The target is an RNA polymerase sigma factor from Catenovulum, possibly a single domain of it. Sigma factors direct bacterial RNA polymerase to promoters. The binding site is mostly helical, with hydrophobic side chains lying among charged ones.

Target sequence: MSKSNLFTNIRSAQKETSICRLGEFLNSDEESEVIRLAQQGNDQAFAEIIKRYQSDVRAFLAVRMQNISEADDIAQEAFIIAYKKLNEFDIKRSIRPWLKGIALNLLKDYFRKNGGRTSVDISDFEEVLSAEIESELSNHSEDSMLIALEQCLEKVDDKFHTLIKQHYTEGYTVDELTKLHQVKHSAMTMRLHRIRERLRNCIDKRLTGTMA

The starting binder is a 93-residue minibinder that meets this site with three helices: MSFKEHKRDAQDRFIFFIYYSGVSREKAIKALRQLKVAQNIAERLLEALEEEDDDDDDDDDDDSSSSSKKKKQAAKFKLDLLISLILDRLENS

Predicted complex (target, then binder):
């Protein structure tokens, strides 16, 4: 890569790593400047956009689909599209909603291609909203679910809280977690599986005991 | 993966996101109620599709394993899409 001097400048900015480690995005002035450079064809500026926002896009997709590997693939495609369309982006707007919009469109295409002709229409969405209104009148079972969740997660060690949050809400892949926690891939996969199964059993027991 | 397993996996991802996202208790309860409705909608779709299999076809195109798999997949994707709509509304509210 013939642009290693720009990476040296980026490494100097990494001395402010505590700001980046909070998962916060660039402030609006920094974001606009990086986007402007990327629009001018600066590939290192676009690489910074990927670096700062890819985990957010992956987390957005991972919550919405079962297969995290496919979610990662869709996220990668979303950034390819973003790169090709960046000149169309209005830098007076926030880039996060724009990136998530691209990812959402790809996700909808994924569902359409793999789900056949049973896509959601407006009447299904209105049915969800109508049930929300009616549930205010009569239903406490979801209160029991939230209570069970809180009680079960309170029992989980802090290290497992960190792992769950990193994987499910911050978009770290298993490969990234293996490097971060210095464990083998199979060990990380087993940890995540075991945590999830323990929590499922805890929640189910509390809901069954509550209703019995 | 069966529909029942898919439904539970989607629920796990949803509840972890709700818990760690820090939304208010009122929003969390509302989102969980919407999840239950979404699950019921997807279950009804799966039941309707399976009912059509019993009456619909004389086995002209004999990919019955593939047809059954596509119908289960459609119900799974319906659930995932409904969850995506719930989350989009939650994030924009």
């Amino acid at each position: 890569m013939s642009k290693s001097n720009l990476f040296t400048n980026i490494r100097s900015a990494q001395k402010e790593t505590s700001i980046c480690r909070l998962g916060e995005f660039l402030n609006s002035d920094e974001e606009s400047e990086v986007i402007r450079l990327a629009q001018q064809g600066n590939d290192q500026a676009f690489a910074e956009i990927i670096k700062r926002y890819q985990s957010d896009v992956r987390a957005f997709l991972a919550v919405r689909m079962q297969n995290i590997s496919e979610a990662d693939d869709i996220a990668q495609e979303a950034f390819i599209i973003a790169y090709k369309k960046l000149n169309e982006f209005d830098i007076k707007r926030s880039i996060r909603p724009w990136l998530k919009g691209i990812a959402l469109n790809l996700l909808k295409d994924y569902f359409r291609k793999n789900g056949g002709r049973t896509s959601v229409d407006i009447s299904d969405f209105e049915e969800v909203l109508s049930a929300e209104i009616e549930s205010e009148l009569s239903n406490h079972s979801e209160d029991s679910m939230l209570i069970a969740l809180e009680q079960c997660l309170e029992k989980v060690d802090d290290k497992f809280h960190t792992l769950i949050k990193q994987h499910y809400t911050e978009g770290y892949t298993v490969d990234e977690l293996t490097k971060l926690h210095q464990v083998k891939h199979s060990a990380m996969t087993m940890r995540l599986h075991r945590i999830r199964e323990r929590l499922r059993n805890c929640i189910d027991k509390r809901l069954t005991g509550t209703m019995a | 993966m069966s529909f029942k397993e898919h439904k539970r996996d989607a629920q796990d991802r949803f509840i972890f996101f709700i818990y760690y996202s820090g939304v208010s208790r009122e929003k969390a309860i509302k989102a969980l109620r919407q999840l239950k409705v979404a699950q019921n909608i997807a279950e009804r779709l799966l039941e309707a599709l399976e009912e059509e299999d019993d009456d619909d076809d004389d086995d002209d195109d004999d990919d019955s394993s593939s047809s059954s798999k596509k119908k289960k997949q459609a119900a799974k994707f319906k659930l995932d899409l409904l969850i995506s709509l719930i989350l989009d509304r939650l994030e924009n509210s």

All structures and binding effects described here are computed, not measured. Each candidate is built on, and compared with, the best design so far, called the template.

## Candidate 1: F16H and D80G

In the binder's first helix, F16 packs against target I164, Y168 and L199. In the third, D80 rests on target F111. The short version for F16H with D80G: likely much worse binding.

No reliable pose emerges. Histidine brings polarity to a hydrophobic patch, and glycine tends to destabilize helices, so either edit could be responsible.

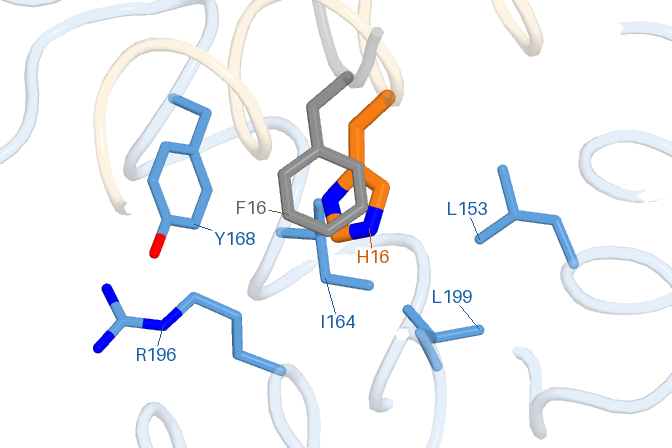
F16H laid onto the template's pose near target I164, Y168 and L199, with the old side chain gray, the new one orange and the target's residues blue. Dashes in these pictures mark polar contacts in a single prediction; a bond that most other predictions lack is treated as absent in the text.

## Candidate 2: Y20H and V37A

Y20, in the first helix, hydrogen-bonds to target H161 and lies against I164, K165 and T169. V37, in the second, only grazes target V128. With Y20H and V37A introduced, predicted affinity falls sharply.

The binder cannot be placed with confidence. Y20H is the likelier cause, since histidine lacks tyrosine's reach and hydroxyl, but the edits are not separated.

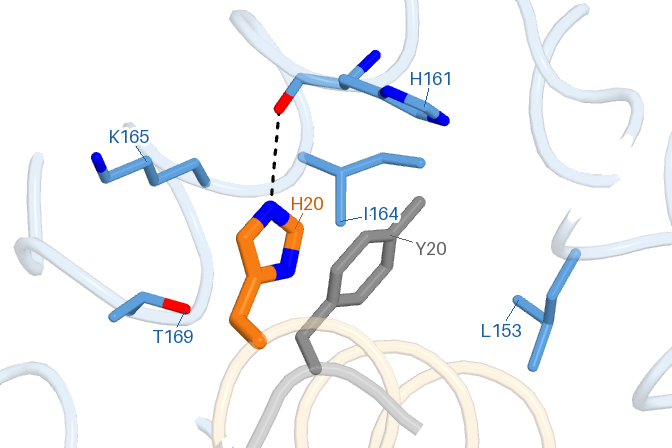
Y20H beside target H161, I164, K165 and T169.

## Candidate 3: L32Y and Q34R

Both positions lie in the second helix, where L32 contacts target E142, M145 and L146, and Q34 brushes target L129. Binding under L32Y and Q34R is predicted to be impaired.

The pose is again uncertain. Tyrosine's hydroxyl may be costly to bury, or arginine's length and charge may fit poorly.

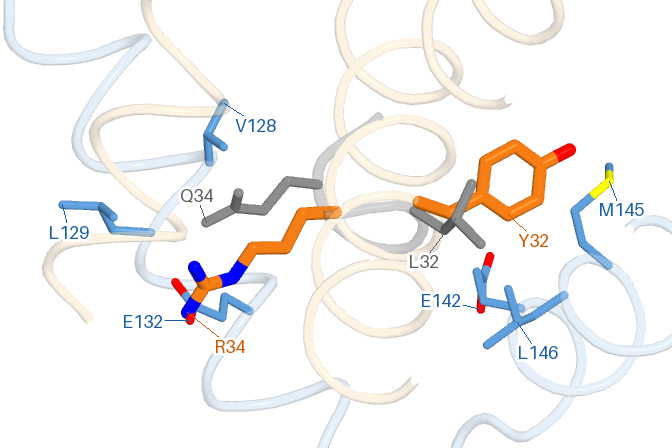
L32Y and Q34R laid onto the template's pose near target L129, E142, M145 and L146.

## Candidate 4: L85I

L85, in the third helix, packs against target V120 and F125. The short version for L85I: likely better binding.

I85 sits against target E126 and L129 instead, and binder D9 gains a hydrogen bond to target Q66. Isoleucine is leucine's size but branches nearer the backbone, a shape that may seat the helix better. L85I enters the template.

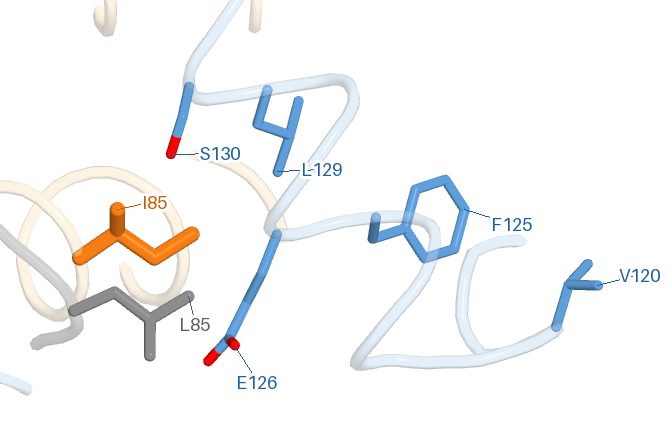
L85I among target V120, F125, E126 and L129.

## Candidate 5: I15K

I15, in the first helix, leans on target L149. With I15K introduced, computed affinity drops steeply.

No dependable pose is found. This lone edit probably forces a charged amino group against a hydrophobic surface, where nothing compensates for the water it must shed.

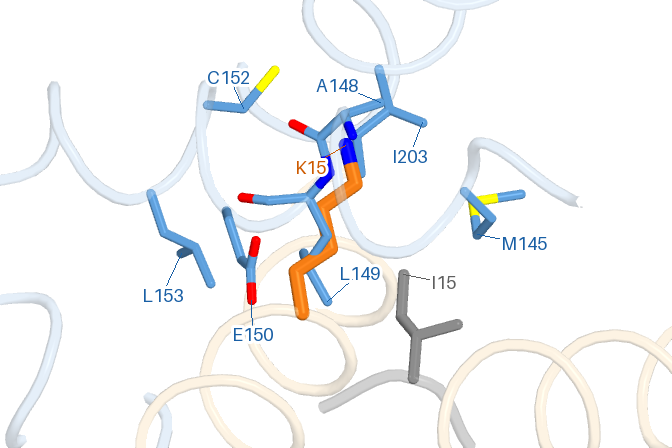
I15K laid onto the template's pose near target M145, L149 and L153.

## Candidate 6: D9N and D80N

Binder D9 forms a salt bridge with target R196 and a hydrogen bond with Q66. Binder D80 touches target M65 and F111 and hydrogen-bonds to the Q66 backbone. Binding under D9N and D80N is predicted to be severely impaired.

The binder's placement becomes uncertain. Asparagine keeps aspartate's shape without its charge, suggesting that at least one of these charges matters.

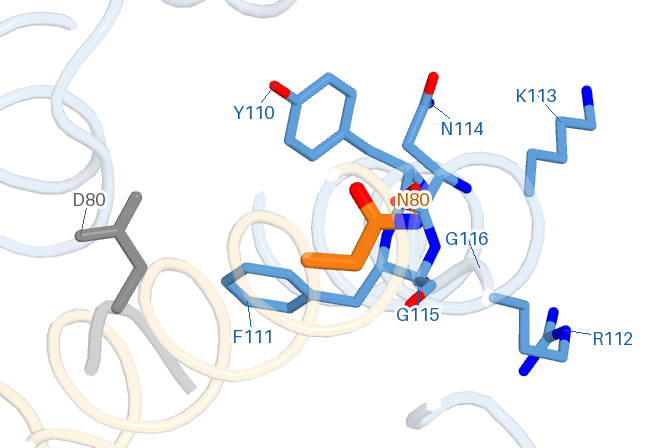
D80N laid onto the template's pose near target Y110, F111 and N114.

## Candidate 7: I29V and L81V

I29, in the second helix, contacts target L146, while L81, in the third, contacts target F111. The short version for I29V with L81V: likely better binding.

V29 now touches target D143, and V81 meets both F111 and F125. Binder S84 also reaches F111, and binder D9 pairs with target R200, although a few other contacts lapse. Smaller side chains may let the helices settle more snugly. Both edits are carried forward, their separate contributions unknown.

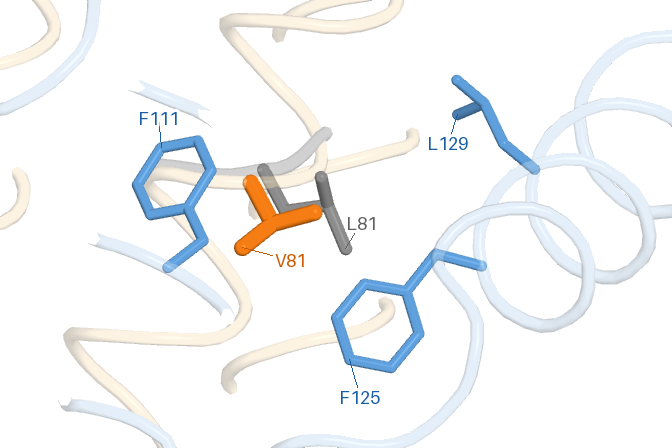
L81V beside target F111, F125 and L129.

## Candidate 8: H6Y and K78A

H6, early in the first helix, rests on target Q66, and K78, in the third, on target F125. With H6Y and K78A introduced, predicted affinity rises.

Both new residues keep those partners. Binder F77 and V81 gain contact with target I122, while binder I85 loses it. Tyrosine may cover Q66 better, or alanine may help by removing a charge beside F125. The template takes both edits.

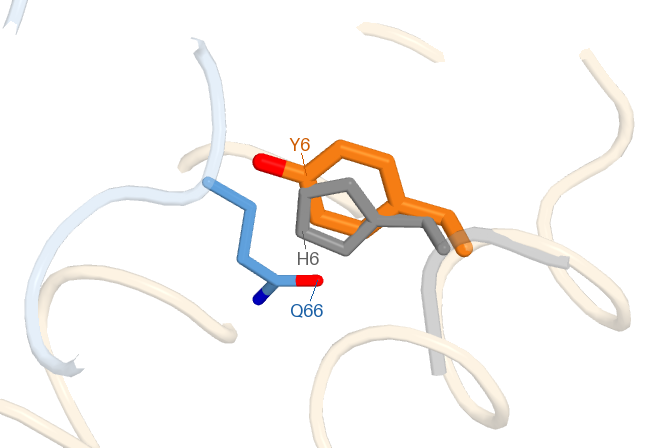
H6Y next to target Q66.

## Candidate 9: R25M and R44H

These second-helix arginines both form salt bridges: R25 with target D143 and E150, and R44 with target E132. R25 also lies against target L146. Binding under R25M and R44H is expected to be greatly impaired.

M25 retains only the L146 contact, and H44 has no stable partner. Binder R8 also loses its bridge to target D204. The lost charge pairing probably explains the decline, though neither arginine is tested alone.

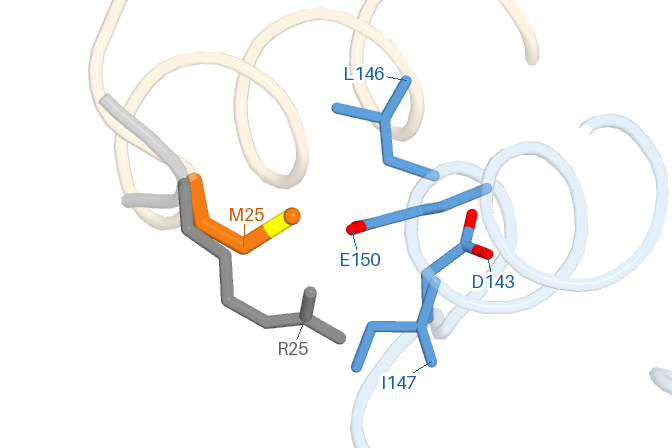
R25M near target D143, L146 and E150.

## Candidate 10: F16I and A78L

Binder F16 packs against target I164, Y168 and L199, with a backbone hydrogen bond to T169. Binder A78 touches target F125. The short version for F16I with A78L: likely much worse binding.

L78 still meets F125, but I16 keeps only Y168, and binder D12 stops packing against target R196 and R200. Isoleucine seems too short to fill the ring's space, although crowding by L78 may contribute.

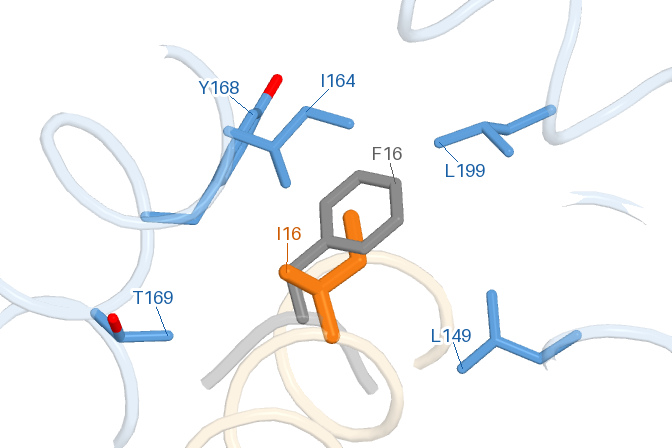
F16I among target I164, Y168, T169 and L199.

## Candidate 11: I85W

In the current template, I85 contacts target F125, E126 and L129. With I85W introduced, modelled affinity falls markedly.

W85 keeps E126 and L129 but loses F125, and nearby binder R89 loses its hydrogen bonds to target S130 and the E126 backbone. The bulky indole probably pushes this stretch of helix out of position.

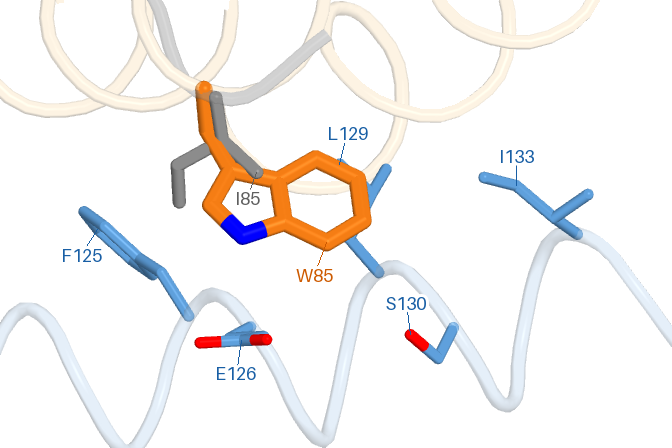
I85W beside target F125, E126, L129 and S130.

## Candidate 12: R13L and Y20P

In the first helix, R13 lies against target Y168, close to the like charge of R196. Y20 hydrogen-bonds to target H161 and also contacts I164, K165 and T169. Binding under R13L and Y20P is predicted to be strongly impaired.

No trustworthy pose results. Proline removes the aromatic ring and disrupts helical hydrogen bonding, which could mask any benefit from relieving repulsion at position 13.

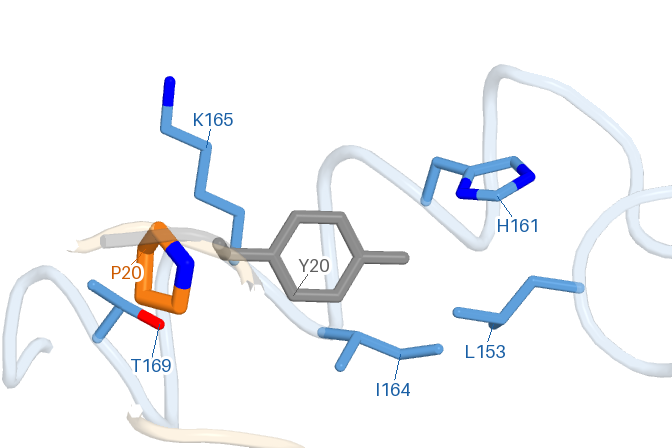
Y20P laid onto the template's pose near target H161, I164, K165 and T169.

## Candidate 13: A10M and F16W

A10, in the first helix, makes glancing contact with target Q66, while F16 occupies the target's I164, Y168 and L199 patch. The short version for A10M with F16W: likely far worse binding.

W16 keeps phenylalanine's contacts, and M10 only skims target V63, M65 and Q66, so the local contacts do not explain the result. Elsewhere, binder L32 loses target L146 and binder R89 its salt bridge to target E126. Added bulk at either position may shift the whole binder.

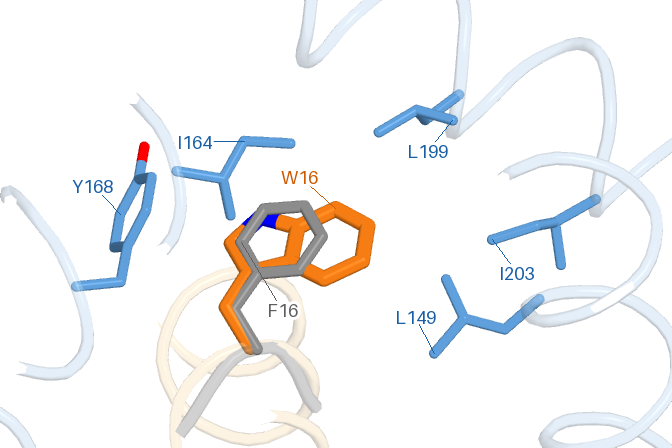
F16W among target L149, I164, Y168 and L199.

## Candidate 14: L32F

L32, in the second helix, packs against target M145 and L146. With L32F introduced, predicted affinity increases.

F32 keeps both and reaches L149. Binder I15 gains target M145, and binder F16 gains L149, suggesting that the ring completes a hydrophobic cluster. The earlier tyrosine here may have suffered from its hydroxyl, but it came with Q34R and on a different template. L32F is carried forward.

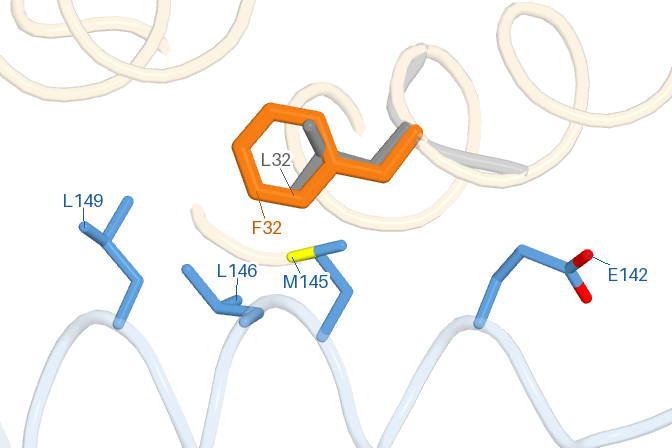
L32F beside target M145, L146 and L149.

## Candidate 15: S67A

S67, in the third helix, has no lasting contact with the target. Binding under S67A is predicted to be essentially preserved.

A67 likewise finds no partner, which probably explains the indifference, although binder A10 loses its contact with target Q66. The template stays unchanged.

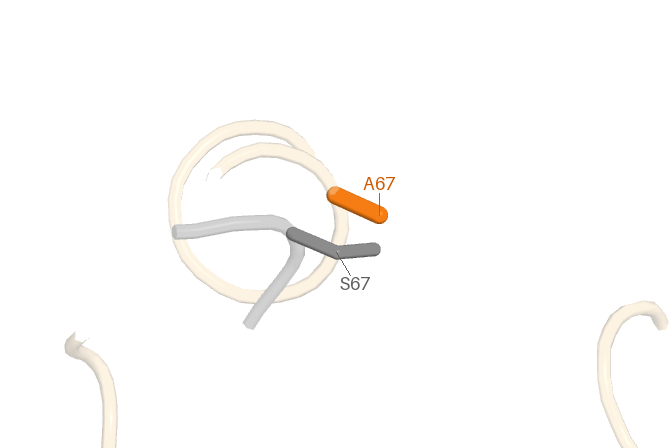
S67A, with no target residue near enough to be drawn.

## What the predictions favor

The best design is candidate 14, which carries H6Y, I29V, L32F, K78A, L81V and L85I. It has a confidently modelled interface and is predicted to bind far better than the starting binder.

Final sequence: MSFKEYKRDAQDRFIFFIYYSGVSREKAVKAFRQLKVAQNIAERLLEALEEEDDDDDDDDDDDSSSSSKKKKQAAKFALDVLISIILDRLENS

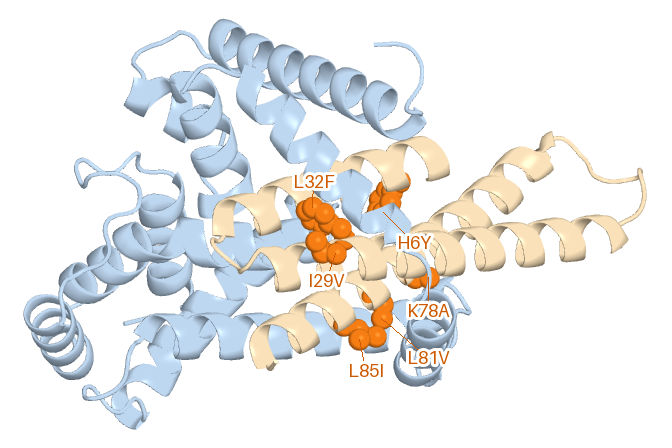
The final complex, with the target pale blue, the binder pale orange and the side chains that differ from the start as orange spheres.

The predictions favor hydrophobic cover for target M145, L146 and L149, supplied by binder I15 and F32. Alongside these, binder F16 fills the target's I164, Y168 and L199 patch, and binder Y20 offers both a ring and a hydrogen bond to target H161. Every candidate altering F16 or Y20 fares much worse, though always with a second edit.

Against target F111, F125 and L129, the favored set combines binder F77 with compact side chains: A78, V81 and I85. Around these patches, charges are best kept complementary, with binder R25 facing target E150, binder R44 facing target E132, and binder D9 and D12 facing target R200. Binder D80 is also worth retaining.

The clearest things to avoid, each tested alone, are lysine at binder position 15 and tryptophan at 85. Paired edits also caution against proline in the first helix and against neutralizing salt-bridge partners.